# Reshaping a minibinder against phage PVL protein

The surface of phage PVL protein covered by this binder combines a helix, neighboring strands and loops. Nonpolar side chains gather between helix and strands, with glutamates along the helical edge.

Target sequence: MPTIKTKKEMNLPELIEWITENNITYGQYMPKLAENTRFIAVNGYGEMRIYEFIRPDDVFTVEVEEEITEDTKLVLVSRCIGKLGNVSYMYDRTTINSRLKNLPKDCKITHIYIENEDKDLVLIWKNGEMIEGVF

Starting binder, 75 residues: SFNFDLSKKNYTKKDKKELRKQLKKASKKAAKKAKKYEQALLFLFLLAHAKRKLKKKGASLKAVGAIVNFVMNNQ

Predicted structure:
Amino acid sequence: MPTIKTKKEMNLPELIEWITENNITYGQYMPKLAENTRFIAVNGYGEMRIYEFIRPDDVFTVEVEEEITEDTKLVLVSRCIGKLGNVSYMYDRTTINSRLKNLPKDCKITHIYIENEDKDLVLIWKNGEMIEGVF
Amino acid sequence: SFNFDLSKKNYTKKDKKELRKQLKKASKKAAKKAKKYEQALLFLFLLAHAKRKLKKKGASLKAVGAIVNFVMNNQ
């Protein structure tokens, strides 16, 4: 199954759940815009400790790997070929299925790309099929 | 320490009863500390979240148990 690495924002109860469901060990999670001295640490046994303090309104940014499908909403760069062989690119936030369904007449989508975490454009769909991989 | 077992594949009604018991115990302890420690307010917030989650149909006992254990281990 193709997946994408995305950054998710979580509060503390969501972070605790995520750490537990994913069996995380050896991690540190600092609140967004916080001092280096305040964080959640996870040891080799999965035990979570507060260093200094955490506030109820603290937010943590976590990199997660999520499955994507033709129905996942993404910022797409779609290559279109018109009736005369002219090439154009469409840039919008939508699903692959919606992009394919809502085409101008006599236009064909050949390739669909997304921007990954490293800001590279990567091919995710070609010739009617999703490309396997971690994007 | 009497932490809720997170290692089970399936949880029973008896497990839910035990988790409710541990949640109540942690909440009482956190309430007593609230006046002395700013961090106790965080723990009351976490336990209120856990309580709401436990009341929902099909609630994940593993998720709720993890929050309760977090509070118990960091008080």

The binder meets this surface with its second and third helices. Each mutant is built on the best design so far, called the reference, and compared with it. All structures and outcomes come from computation, not from an assay.

## 1. Phe45Trp and Ile67Tyr

The predicted outcome of Phe45Trp with Ile67Tyr is a large loss of affinity. Binder Phe45 rests against target Pro13 and Pro56, while Ile67 grazes target Pro13 and Ile16. The mutant cannot be placed reliably; either larger side chain might crowd the interface.

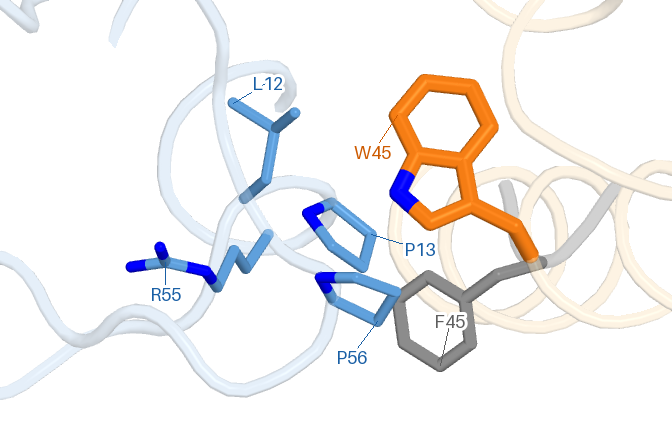
Phe45Trp overlaid on the reference pose, with the old side chain gray, the new orange, and target Leu12, Pro13, Arg55 and Pro56 blue. In every panel, a dashed line is a polar contact in that particular model; a bond that most other predictions lack is treated as absent in the text.

## 2. Gln39Asn and Phe45Arg

Calculations indicate that Gln39Asn with Phe45Arg is neutral toward complex formation. Asn39 keeps target Ile50 and adds target Phe53 and a hydrogen bond to the target's Ile54 backbone. Arg45 keeps target Pro56 but loses Pro13, so gains and losses may cancel.

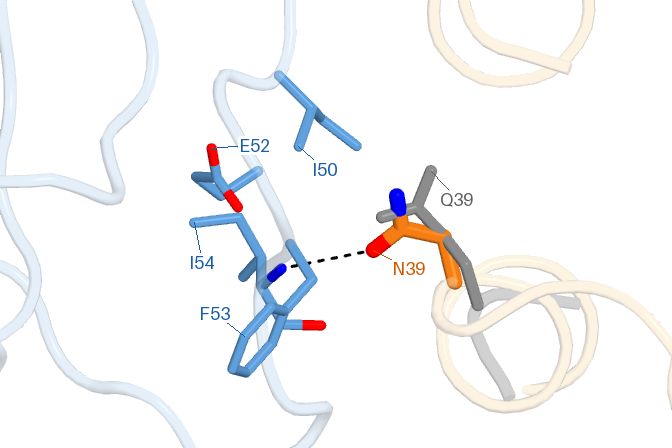
Gln39Asn beside target Ile50, Phe53 and Ile54.

## 3. Tyr37Asn

The Tyr37Asn mutant seems, in the model, to bind more strongly than the reference. Neither loop residue makes steady target contact. Binder Gln39 gains a hydrogen bond to the backbone of target Ile54, suggesting an indirect effect on the adjoining helix. Asn37 is carried forward.

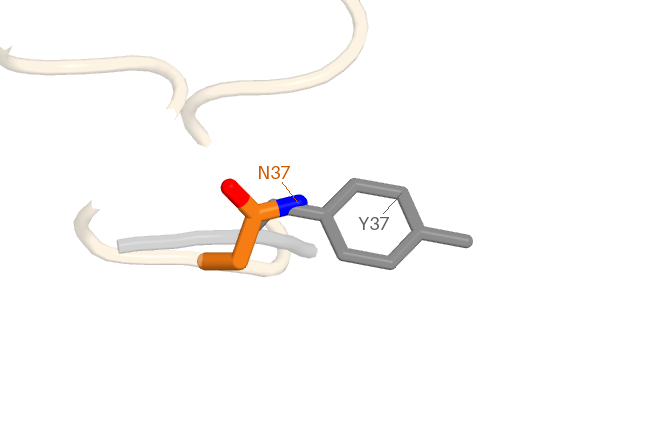
Tyr37Asn, with no target residue close enough to draw.

## 4. Asn10Lys

With Asn10Lys, predicted binding holds steady. This loop position has no lasting target contact before or after, so the new charge apparently finds no partner there.

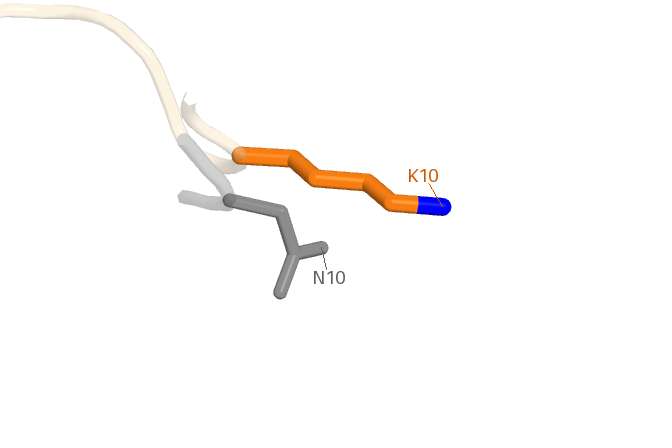
Asn10Lys, with no target residue nearby.

## 5. Ala63Val and Asn74Leu

Compared with the reference, Ala63Val with Asn74Leu produces looser predicted binding. Val63 touches target Glu21 as well as Glu17. Leu74 still meets target Ile50, but its hydrocarbon side chain cannot make asparagine's hydrogen bonds to the target backbone at Met48 and Ile50. Binder Phe43 and Phe70 also lose some packing, and either replacement could be responsible.

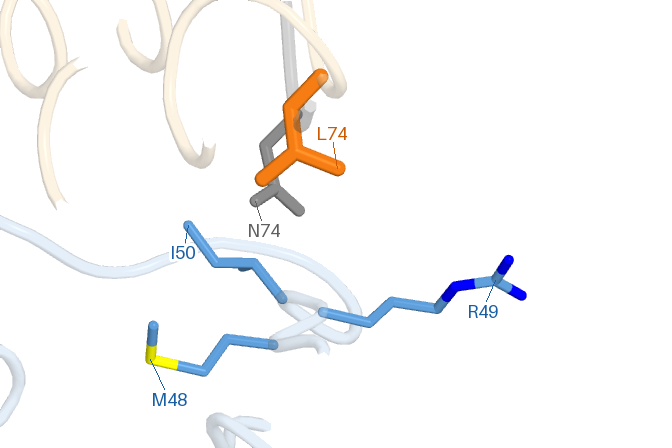
Asn74Leu beside target Met48, Arg49 and Ile50.

## 6. Leu46Phe and Asn74Lys

For Leu46Phe with Asn74Lys, the prediction is a steep drop in affinity. No dependable bound structure emerges. Binder Leu46 normally nestles against target Leu12, Pro13 and Ile16, where a ring may not fit, and lysine may disrupt the hydrogen bonds made by Asn74.

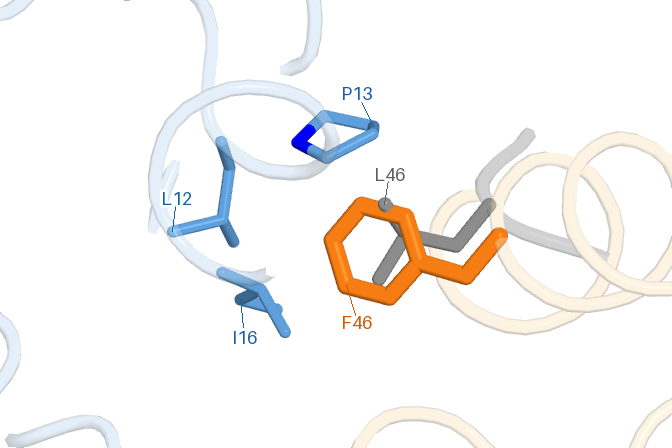
Leu46Phe beside target Leu12, Pro13 and Ile16.

## 7. Ile67Asn

Calculations indicate that Ile67Asn strongly disfavors complex formation. Ile67, in the third helix, lies against target Glu17, whereas the mutant's placement is uncertain. Asparagine offers less nonpolar surface and suits helices poorly, so it may undermine the interface or the binder's own fold.

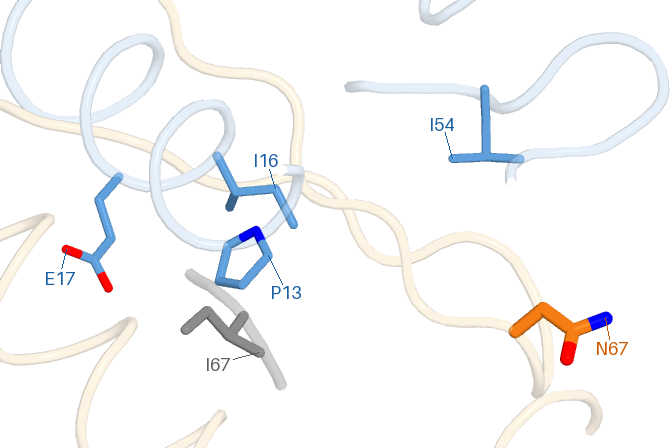
Ile67Asn overlaid on the reference pose, near target Pro13, Ile16 and Glu17.

## 8. Val64Ile and Ala66Gly

The mutant carrying Val64Ile and Ala66Gly is expected to bind more strongly. Position 64 makes no steady target contact either way. Ala66 leans on target Thr20, while Gly66 only brushes target Ile16, Thr20 and Met48.

Nearby, binder Ser60 and Lys62 gain hydrogen bonds to target Glu21 and Asn23, respectively, and binder Ala63 reaches that same glutamate. Removing a methyl group may let the helix settle closer, although Ile64 could contribute. Both replacements join the reference.

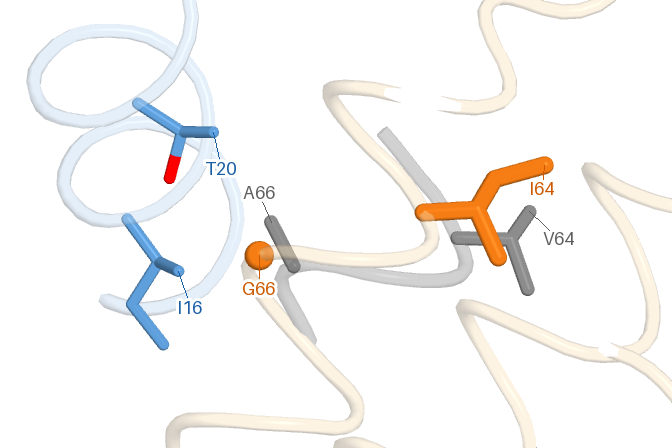
Ala66Gly and Val64Ile, with target Ile16 and Thr20.

## 9. Ala63Ser and Phe70Tyr

With Ala63Ser and Phe70Tyr, predicted binding weakens sharply, leaving no reliable complex. Binder Phe70 occupies a pocket of target Leu12, Ile16, Ile40, Met48 and Ile50, where burying a hydroxyl is probably costly. Serine, replacing an alanine against target Glu17 and Glu21, may share the blame.

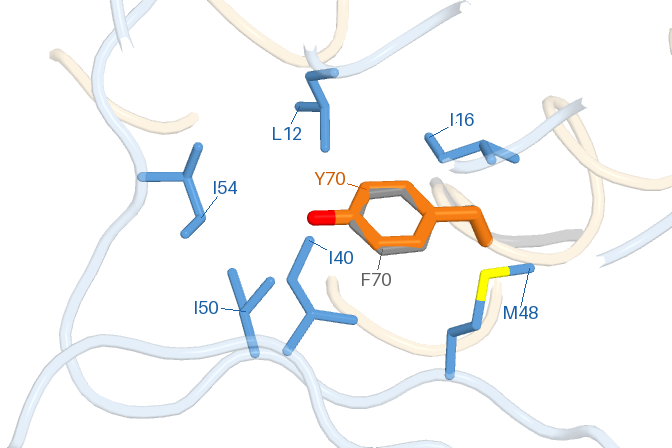
Phe70Tyr among target Leu12, Ile16, Ile40, Met48 and Ile50.

## 10. Ala63Phe

Ala63Phe produces looser modelled binding than the reference. The ring retains target Glu17 but loses Glu21, and binder His49 gives up its hydrogen bond to target Glu17. Such bulk plausibly shifts the neighboring side chains.

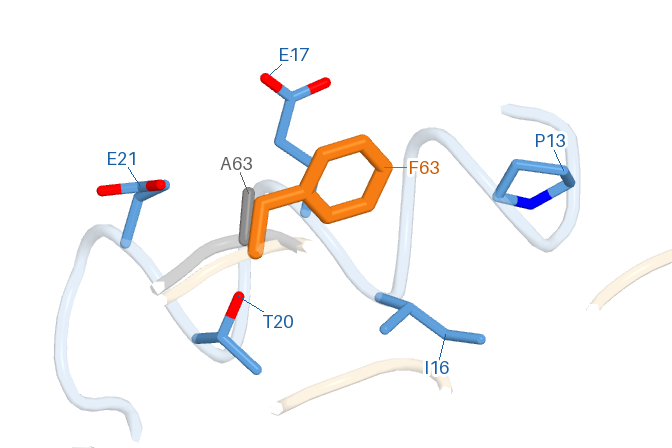
Ala63Phe beside target Glu17, Thr20 and Glu21.

## 11. Gln22Glu and Phe45Tyr

The predicted outcome of Gln22Glu with Phe45Tyr is essentially unchanged affinity. Position 22, in the first helix, stays out of the interface. Tyr45 preserves the contact with target Pro13, consistent with aromatic rings stacking well against proline.

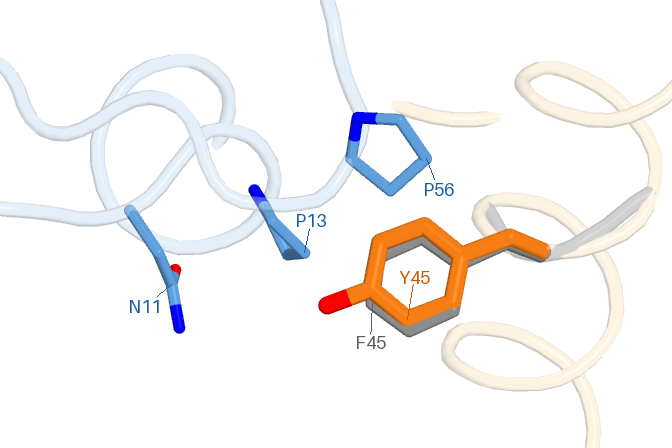
Phe45Tyr near target Asn11, Pro13 and Pro56.

## 12. Phe70Ile and Asn74Lys

By calculation, Phe70Ile with Asn74Lys heavily disfavors complex formation. Without a trustworthy pose, the cause is conjecture: isoleucine may underfill the target's nonpolar pocket, and lysine cannot both donate and accept hydrogen bonds as asparagine's amide does.

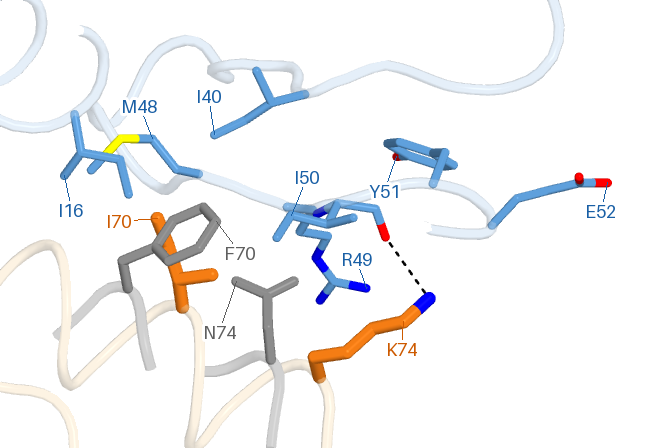
Phe70Ile and Asn74Lys near target Ile16, Ile40, Met48 and Ile50.

## 13. Lys53Arg and Ile67Tyr

The Lys53Arg, Ile67Tyr mutant appears to bind less strongly in the model. Arg53 keeps the salt bridge to target Glu17. Tyr67 retains target Ile16 and Glu17, adding hydrogen bonds to that glutamate and the target's Pro13 backbone. However, binder His49 loses its hold on target Pro13 and Glu17, suggesting that the new contacts displace existing ones.

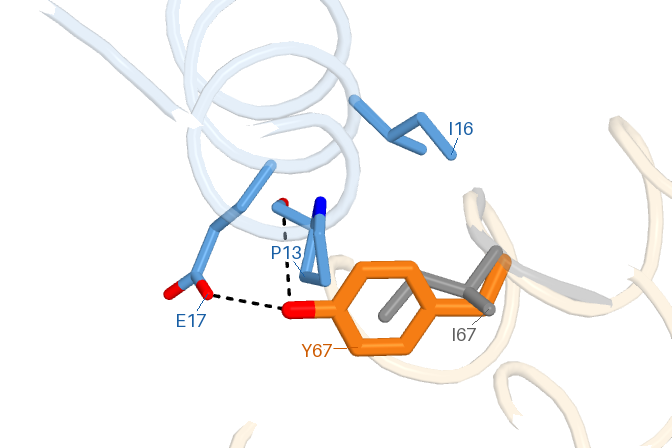
Ile67Tyr beside target Pro13, Ile16 and Glu17.

## 14. Phe45Tyr and Met72Gln

With Phe45Tyr and Met72Gln, computed binding stays level. Tyrosine again substitutes for phenylalanine against target Pro13, and neither side chain at binder position 72 steadily engages the target.

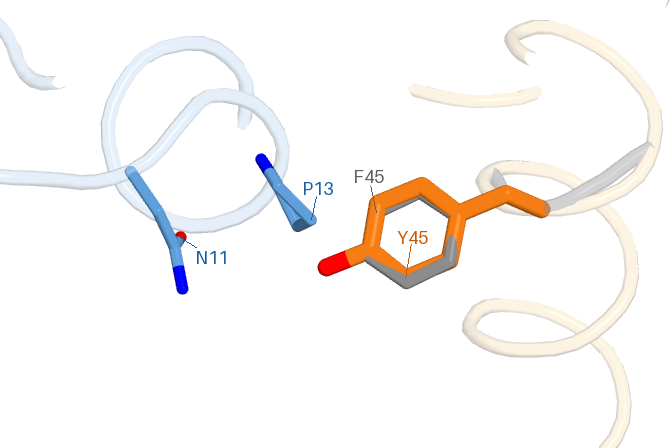
Phe45Tyr beside target Asn11 and Pro13.

## 15. Leu42Ile and Ala63Asp

Leu42Ile with Ala63Asp gives predicted binding roughly equivalent to the reference. Ile42 keeps target Pro56 while trading target Leu12 and Ile54 for Arg55. Asp63 brings a negative charge close to target Glu17 and Glu21. That looks unfavorable, and the contacts do not explain why it is tolerated.

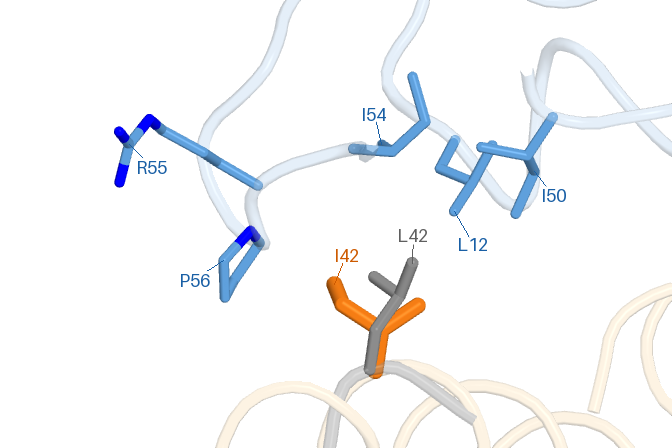
Leu42Ile near target Leu12, Ile54, Arg55 and Pro56.

## 16. Lys53Arg and Gly66Asn

For Lys53Arg with Gly66Asn, the prediction is a loss of affinity. Arg53 maintains the salt bridge to target Glu17. Asn66 presses against target Ile16 and hydrogen-bonds to target Thr20, but binder Leu46 and Leu6 lose those respective partners. A side chain at position 66 may wedge the surfaces apart, though its effect is not isolated.

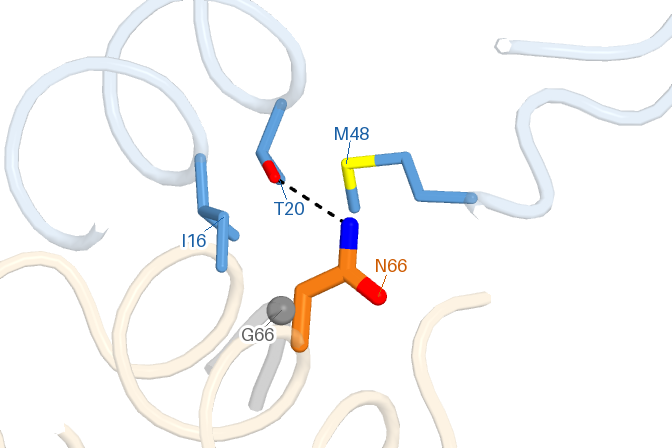
Gly66Asn beside target Ile16, Thr20 and Met48.

## 17. Lys53Arg and Met72Leu

Calculations find Lys53Arg with Met72Leu neutral toward complex formation. Arginine still pairs with target Glu17, and position 72 remains outside the interface. This points to Tyr67 and Asn66 as the likelier liabilities in the earlier Arg53 mutants.

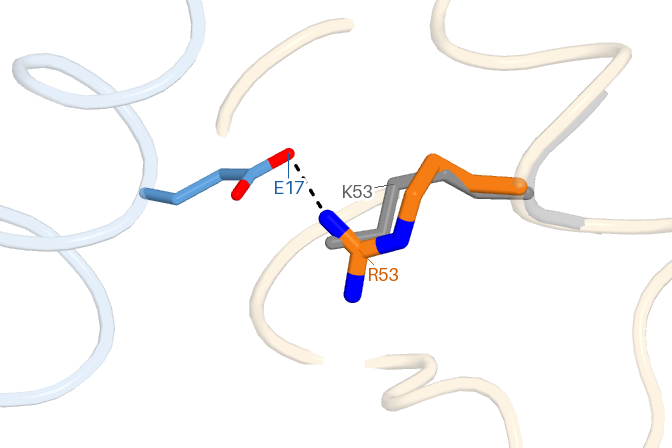
Lys53Arg beside target Glu17.

## 18. Asn10Lys and Glu38Pro

The mutant with Asn10Lys and Glu38Pro is predicted to bind more strongly. Neither position steadily touches the target before or after, so contacts offer no explanation. Asn10Lys alone was neutral on an earlier reference, hinting that proline matters, perhaps by stiffening the start of the second helix. Both replacements are kept.

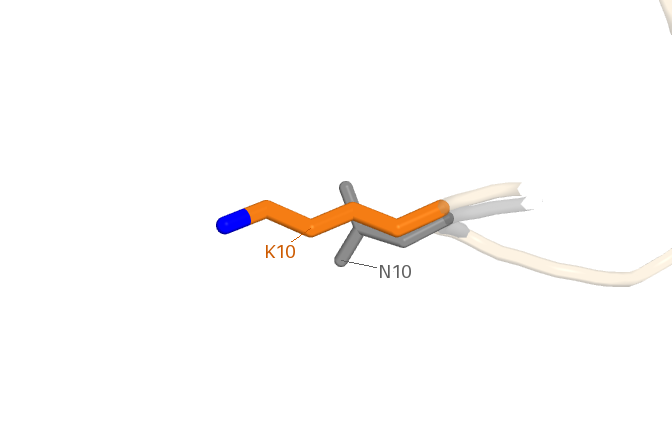
Asn10Lys, with no target residue within drawing range.

## 19. Lys62His and Asn74Glu

With Lys62His and Asn74Glu, predicted binding holds steady. His62 keeps target Thr20 but loses the hydrogen bond to target Asn23. Glu74 merely skims target Met48, Arg49 and Ile50, without asparagine's backbone hydrogen bonds. New contacts may compensate, including binder Phe45 with target Pro56 and binder Ile67 with target Pro13. The reference stands.

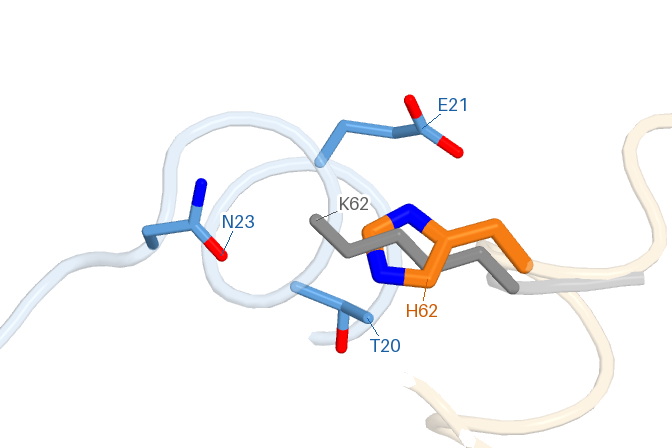
Lys62His near target Thr20, Glu21 and Asn23.

## What this target wants

The best design is mutant 18, carrying Asn10Lys, Tyr37Asn, Glu38Pro, Val64Ile and Ala66Gly. Its interface is modelled with confidence, and its predicted binding is far better than the starting binder's.

Final sequence: SFNFDLSKKKYTKKDKKELRKQLKKASKKAAKKAKKNPQALLFLFLLAHAKRKLKKKGASLKAIGGIVNFVMNNQ

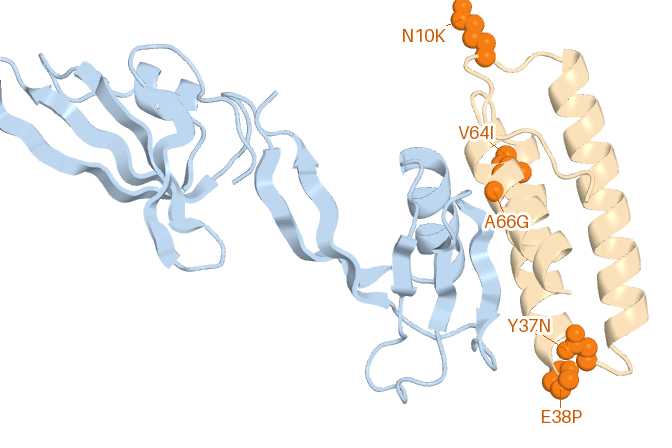
The final complex, with the target pale blue, the binder pale orange and the replaced side chains as orange spheres.

The predictions favor a nonpolar center: binder Phe70 in the pocket between the target's helix and strands, flanked by Leu46 and Ile67. Around it, they favor keeping lysine or arginine at binder position 53 for target Glu17, along with hydrogen-bonding partners such as binder Gln39, His49 and Ser60. Binder Asn74 pairs with the target backbone, although a mutant with glutamate there holds level, and position 45 accepts phenylalanine or tyrosine.

Against the target helix, the predictions favor compact binder residues, with glycine at 66 and alanine at 63. They argue against phenylalanine at 63 and asparagine at 67. Less directly, from paired replacements, they also discourage changing Phe70, or placing asparagine at 66, tyrosine at 67, or leucine or lysine at 74. The retained replacements make little or no target contact themselves, suggesting that the predicted gains come from how the binder presents the side chains it already has.